User: How does a small helical protein grip a site made mostly of β-strands, where greasy side chains lie among acidic and basic ones? The target is 30S ribosomal protein S6 from Kallipyga, and the binder is a 64-residue minibinder.

Target sequence: MNQYEMVVILRADVEEEDRKKVLNRLIDAIDETGKVLDLDEWGNRKLAYPIDFKKDGYYVVLTYEAEPETVQEVERRARILDNILRYLTVKKEA

Starting binder: NNISEKRKKEVRELAKEKAKEYKGEGIRYAIAAVMFYVLDYFGDLPPEKQQVYKIVEKVVKKLQ

Structure prediction before any mutation:
Amino acid sequence: MNQYEMVVILRADVEEEDRKKVLNRLIDAIDETGKVLDLDEWGNRKLAYPIDFKKDGYYVVLTYEAEPETVQEVERRARILDNILRYLTVKKEA
Amino acid sequence: NNISEKRKKEVRELAKEKAKEYKGEGIRYAIAAVMFYVLDYFGDLPPEKQQVYKIVEKVVKKLQ
Repeated sequence: MNQYEMVVILRADVEEEDRKKVLNRLIDAIDETGKVLDLDEWGNRKLAYPIDFKKDGYYVVLTYEAEPETVQEVERRARILDNILRYLTVKKEA
Repeated sequence: NNISEKRKKEVRELAKEKAKEYKGEGIRYAIAAVMFYVLDYFGDLPPEKQQVYKIVEKVVKKLQ
């Protein structure tokens, strides 16, 4: 199992309950064979450039342990969720 | 698998320029913001996100 850090940018105009539902979709995939280590909500911050004419996004950093196949599924879910603007996963060094 | 040395140099230069806009910000946020910018700027960067991340991390930390 490897450790990963995933930065997720959600639409800033999404209510907290819908943000929770989106994040739970990602967490559910992790929990099947891995483990969530940390969920760090940075809140609204400026985007590096506008996306869909929005200048802000809600940043969340999800740290987890998983097999590479699980990472692929987590990213697949992130790709199809309308409330996620961007995501990025990096493998952490041991 | 590997990005070329020429592309690494391009990533480094772009990251340096963009990171200036995040001086005084939290370092983890700055790294993330610059990463998203760099990855989108090139558009066609392959799955070498890990190599790009290491470059961006070093650049942002150096500018602190």

Reply: It has to cover the nonpolar patches while giving nearby charges and backbone groups suitable partners. At the start, the binder's second helix lies across the target's Val7, Ile9, Trp42 and Leu88, with salt bridges on either side. Its first helix reaches the target loop around Ala48, and its third meets the strand around Val90. All structures and outcomes here are computed, so each verdict comes from a prediction and not from an experiment.

User: Each trial alters the best design so far, the template. What does G43P do?

Reply: G43P is predicted to boost binding, and it enters the template. Position 43 lies in a binder loop, where neither glycine nor proline keeps a steady contact with the target, so contacts do not explain the gain. Proline restricts the backbone and may help hold the neighbouring helices in place.

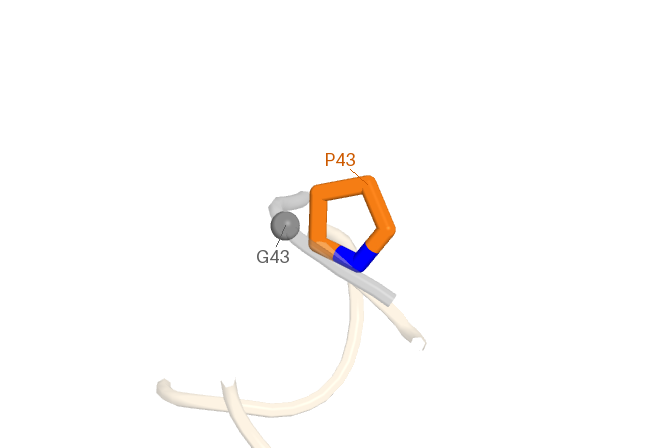
G43P, with the old side chain in gray and the new one in orange; target residues, blue in these close-ups, are too distant to appear here. Only one of the repeated predictions is pictured each time, with dashes for its possible hydrogen bonds; the text counts only contacts that most of the models share.

User: What about K49N, in the binder's third helix?

Reply: Predicted binding is far weaker, so lysine stays. The binder's Lys49 forms a salt bridge with the target's Glu75 and a hydrogen bond to the backbone of Thr89. Asparagine, short and neutral, makes no lasting contact. The binder's Leu39 also loses its hold on the target's Leu88, and its Gln50 comes away from Val90, suggesting that the lysine steadies this whole side of the interface.

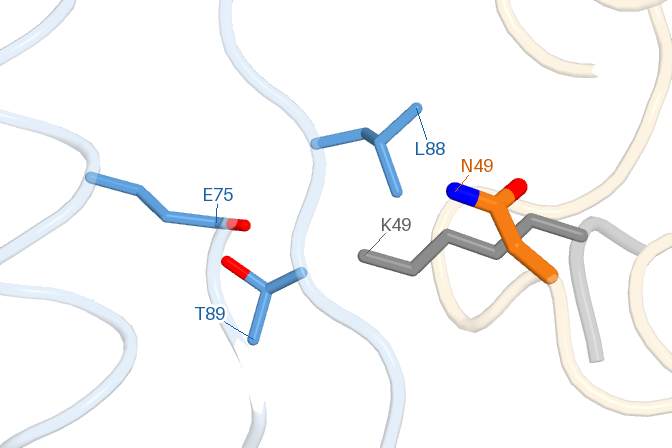
K49N beside the target's Glu75, Leu88 and Thr89.

User: And F36I, in the second helix?

Reply: It scores above the template and is kept. The binder's Phe36 spreads over the target's Val7, Ile9, Arg86, Tyr87 and Leu88, whereas isoleucine rests only against Arg86. Elsewhere, the binder's Tyr37 settles onto the target's Tyr49 and its Asp40 onto Arg86, although its Lys18 and Leu39 give up packing with Ala48 and Leu88. The smaller side chain may let the helix seat itself differently, to its neighbours' benefit.

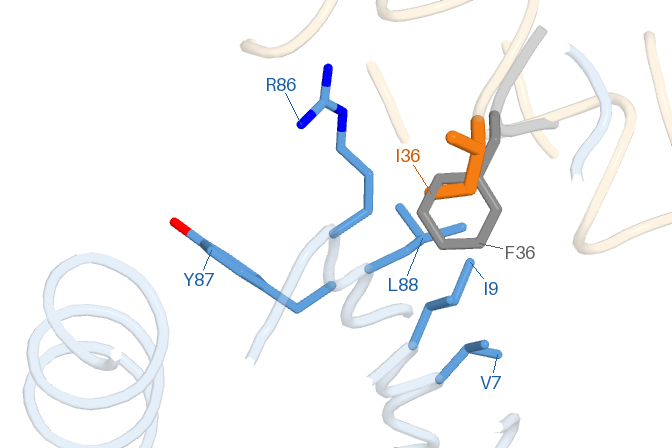
F36I with the target's Val7, Ile9, Arg86, Tyr87 and Leu88.

User: How does Y53I fare in the third helix?

Reply: It is a much poorer predicted binder and is dropped. Isoleucine lies against the target's Val90 just as tyrosine does, and the binder's Ile36 even gains contact with the target's Ile9. However, the binder's Lys49 loses its links to Glu75 and Thr89, and its Gln50 leaves Val90. The broad ring may position the helix in a way that a compact, branched side chain cannot.

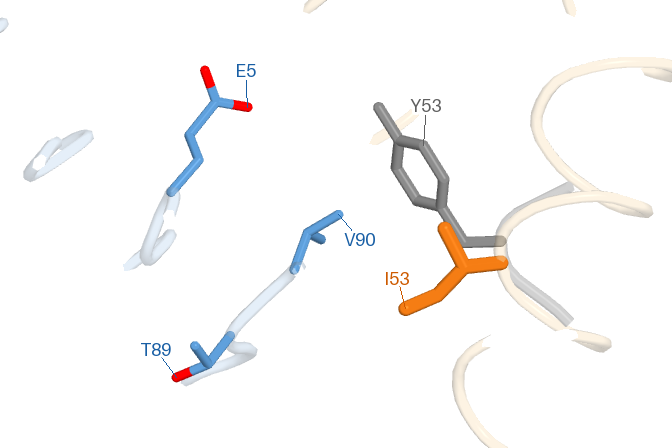
Y53I near the target's Glu5, Thr89 and Val90.

User: What happens with L39A?

Reply: L39A is predicted to diminish binding sharply, so leucine remains. In the template, Leu39 of the binder's second helix only grazes the target's Leu88, and alanine has no steady contact. The larger change is in the third helix, where the binder's Lys49 again parts from Glu75 and Thr89, and its Gln50 from Val90. Leucine's bulk probably supports that helix indirectly.

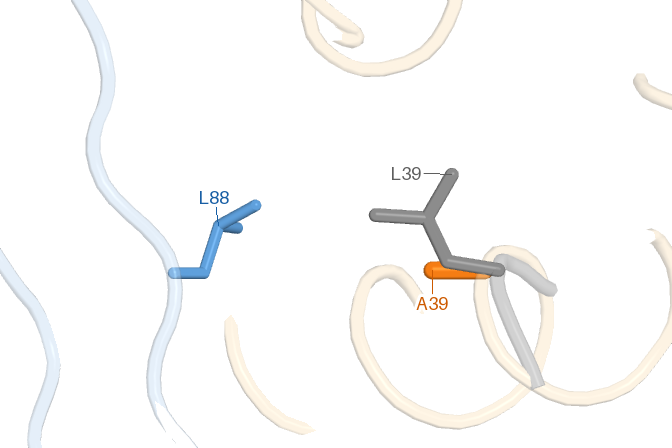
L39A opposite the target's Leu88.

User: What does Y22F do in the first helix?

Reply: It is superior by the score and joins G43P and F36I in the template. The binder's Tyr22 only brushes the target's Lys46, Leu47 and Ala48. Phenylalanine sits properly against Lys46 and Ala48, and the binder's Lys18 regains its packing with Ala48. Without a hydroxyl that needs water or a polar partner, the ring can plausibly move closer to the alanine methyl and the hydrocarbon part of the target's lysine.

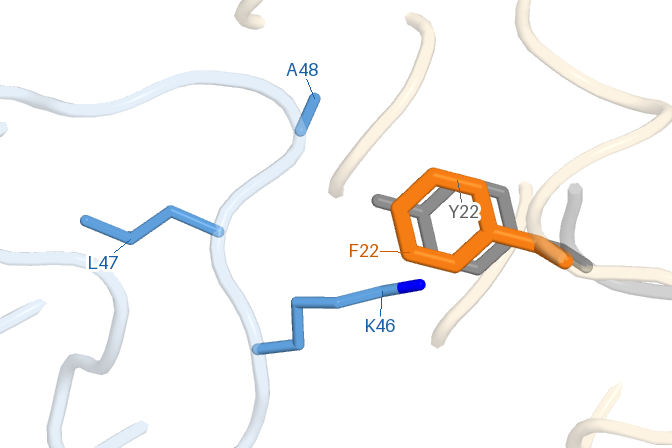
Y22F alongside the target's Lys46, Leu47 and Ala48.

User: And K18I, one turn away?

Reply: This mutation scores below the template and is set aside. The binder's Lys18 lies against the target's Ala48 and donates a hydrogen bond to its backbone. An isoleucine side chain cannot make that bond and hardly reaches the residue. The site seems to suit a long chain with a polar tip.

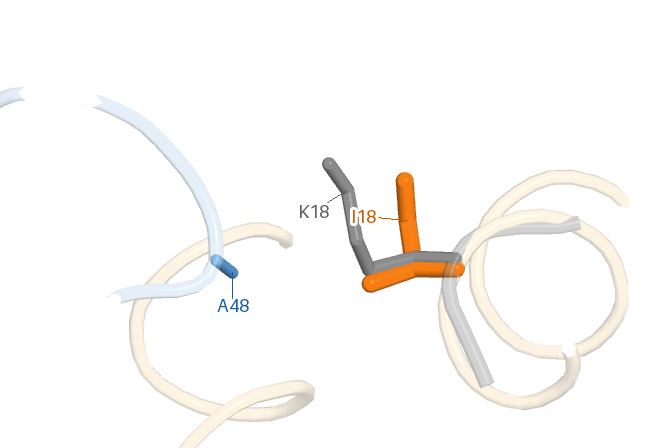
K18I next to the target's Ala48.

User: Back in the third helix, what about Q50N?

Reply: Predicted binding is weaker, and glutamine stays. The binder's Gln50 nestles against the target's Val90 and Lys91 and hydrogen-bonds to the Lys91 backbone. Asparagine, one methylene shorter, keeps that bond but loses the packing, while the binder's Lys49 loses its bond to the target's Thr89. An amide alone appears insufficient without the length to lie along the strand.

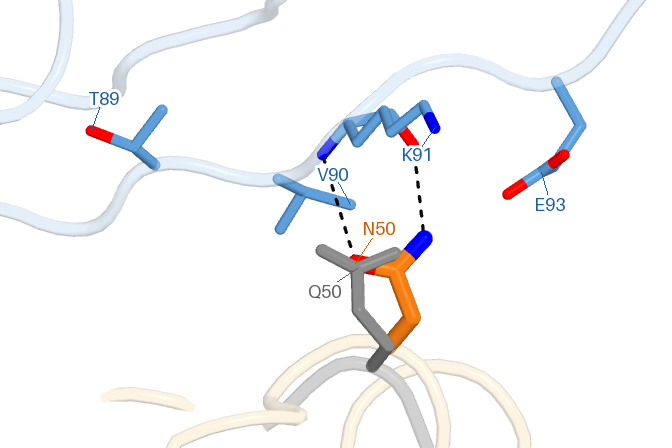
Q50N with the target's Thr89, Val90, Lys91 and Glu93.

User: How does I36W compare?

Reply: It is far inferior by the score, so isoleucine is retained. Tryptophan reaches beyond the target's Arg86 to Ile9, Tyr87 and Leu88, and the binder's Lys49 gains contact with Leu88, but its Lys18 no longer packs against Ala48. Both aromatic residues at position 36 touch more of the target than isoleucine does, yet both score below it. A large ring here may prop the helix away from its best fit.

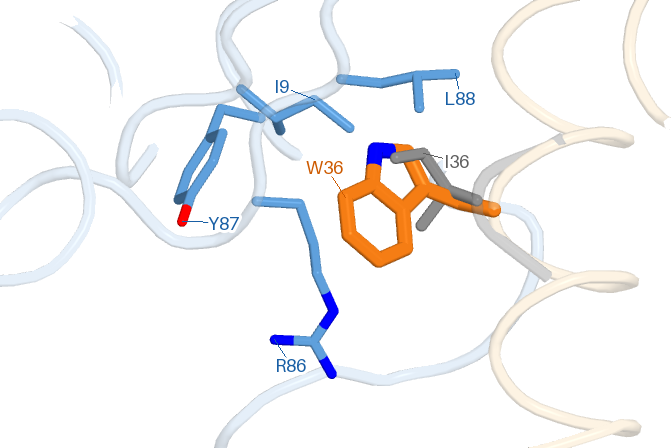
I36W among the target's Ile9, Arg86, Tyr87 and Leu88.

User: What is the effect of K9Q?

Reply: Predicted binding is essentially unchanged, and the template keeps its lysine. Position 9 is in the binder's first helix, and neither side chain engages the target steadily. That fits a position away from the interface that tolerates either polar residue.

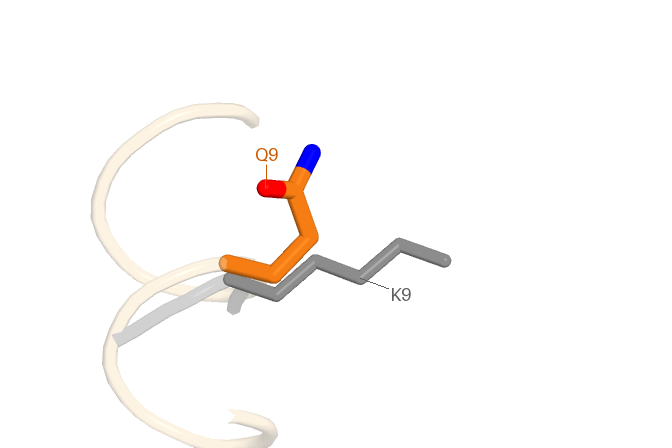
K9Q, with no target residue near enough to be drawn.

User: And Y37I, in the second helix?

Reply: Y37I scores far below the template and is discarded. Both tyrosine and isoleucine contact the target's Ala48 and Tyr49, but with isoleucine the binder's Lys18 loses its hydrogen bond and its packing with Ala48. The aromatic ring may shape the surface that receives this target loop, keeping it within the lysine's reach.

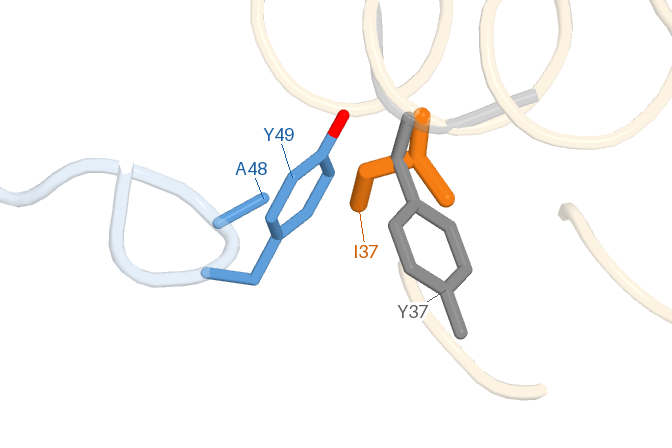
Y37I facing the target's Ala48 and Tyr49.

User: What does Q50Y do?

Reply: It is predicted to diminish binding greatly and is not kept. Tyrosine lies against the target's Val90 and Glu93, but gives up glutamine's packing and backbone hydrogen bond at Lys91. The binder's Lys49 also loses its bond to the target's Thr89. A bulky, rigid ring seems poorly suited to pairing with this stretch of backbone.

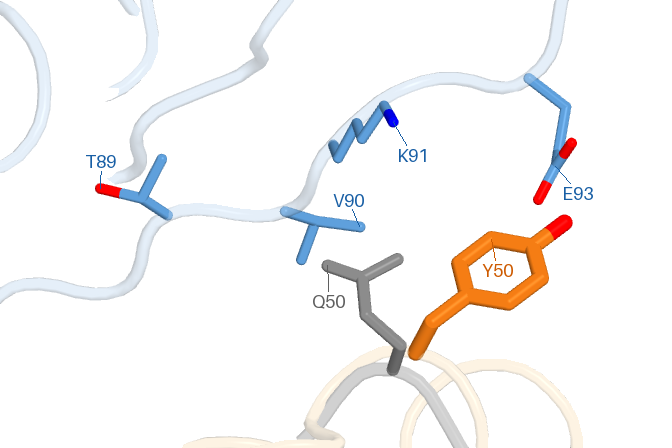
Q50Y near the target's Thr89, Val90, Lys91 and Glu93.

User: And Q50H?

Reply: The histidine variant is a poorer predicted binder, so glutamine remains. Histidine only skims the target's Lys91 and Glu93, with no backbone hydrogen bond, and the binder's Lys49 again lets go of Thr89. That loss accompanies asparagine, tyrosine and histidine alike, which suggests that glutamine's length and amide also help align its neighbour.

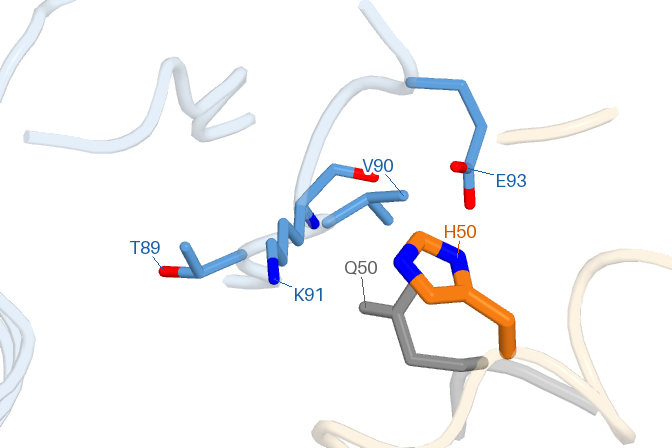
Q50H beside the target's Thr89, Val90, Lys91 and Glu93.

User: How does the charge reversal K49E turn out?

Reply: It is inferior by the score and is left out. Lysine's salt bridge and backbone bond disappear, and the new glutamate puts a negative charge near the target's Glu75. It does pack against Leu88, while the binder's Gln50 picks up a hydrogen bond to the target's Thr89 backbone and loses packing with Lys91. These replacements may explain why the penalty is milder than for asparagine, though that mutation is judged against an earlier template.

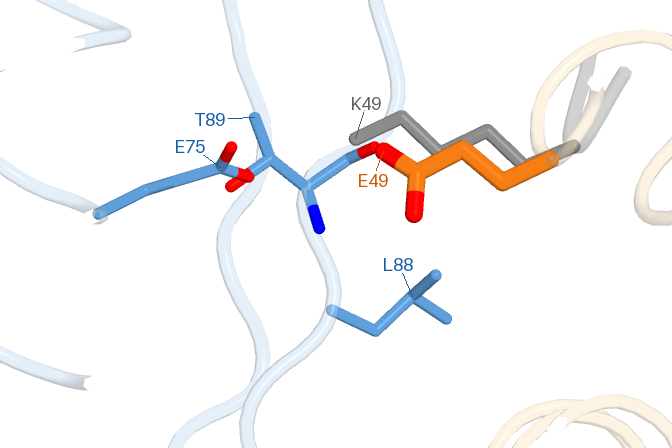
K49E with the target's Glu75, Leu88 and Thr89.

User: What about L39M?

Reply: Predicted binding is weaker with methionine, so leucine stays. The binder loses leucine's faint contact with the target's Leu88, which hardly explains the result. Taken with the larger drop for alanine, it suggests that both the bulk and the branched shape of leucine help support the binder here.

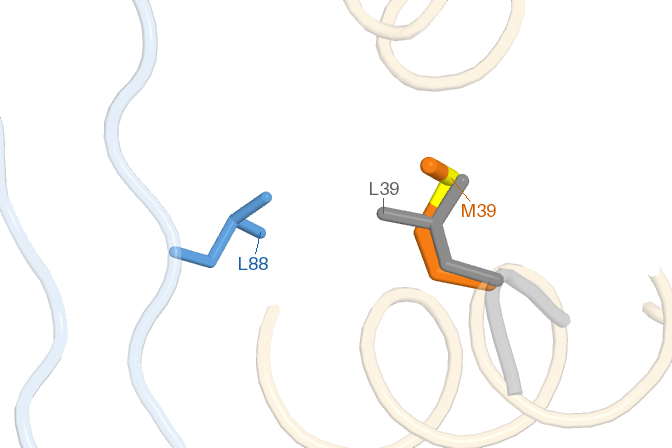
L39M near the target's Leu88.

User: And Y53D?

Reply: Y53D scores far below the template and is not adopted. The prediction yields no reliable arrangement of the complex, so no new contacts can be described. Aspartate replaces the ring covering the target's Val90 with a small, charged group that is a poor match for a nonpolar surface and also tends to destabilize helices.

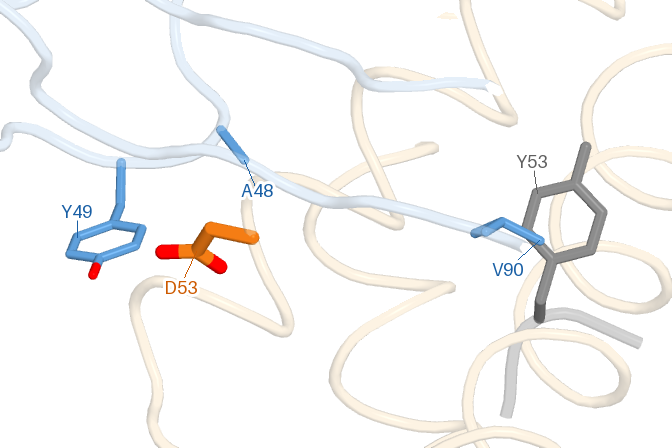
Y53D, with the variant overlaid on the template's pose, shown with the target's Ala48, Tyr49 and Val90.

User: Which design is best overall?

Reply: The one carrying Y22F/F36I/G43P. It is a far better predicted binder than the starting design, and its interface is modelled with confidence.

Final binder: NNISEKRKKEVRELAKEKAKEFKGEGIRYAIAAVMIYVLDYFPDLPPEKQQVYKIVEKVVKKLQ

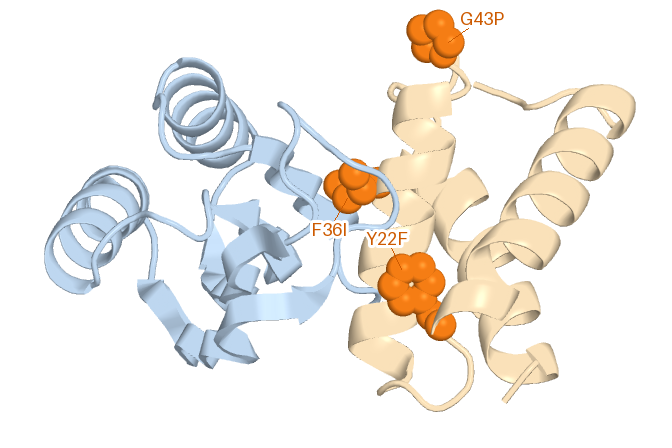
The final complex, with the target in pale blue, the binder in pale orange and the side chains that differ from the start as orange spheres.

User: So what does this target want from a binder?

Reply: At the target's loop around Ala48, the predictions favor a long hydrogen-bond donor in binder Lys18, a ring without a hydroxyl in Phe22, and the aromatic Tyr37. Along the target's strand from Thr89 to Lys91, they favor binder Lys49 for its reach and its pairing with Glu75, Gln50 for packing and backbone bonding, and Tyr53 over Val90. Between these regions they prefer branched, medium-sized side chains at binder positions 36 and 39, with proline in the loop at 43.

Other modelled contacts are untested by mutation. Binder Arg28 pairs with the target's Glu5 and Asp40, binder Asp40 with Arg86, and binder Lys54 with Glu93. The binder's Tyr29, Ala32 and Met35 cover the target's Trp42, Val7 and Leu88, respectively.

The predictions disfavor large rings at binder positions 36 and 50, shortening the side chains at 18, 39, 49 or 50, an acid at 49 or 53, and replacing the rings at 37 and 53 with isoleucine. Above all, they favor side chains that leave their neighbours' contacts in place over those that merely touch more of the target.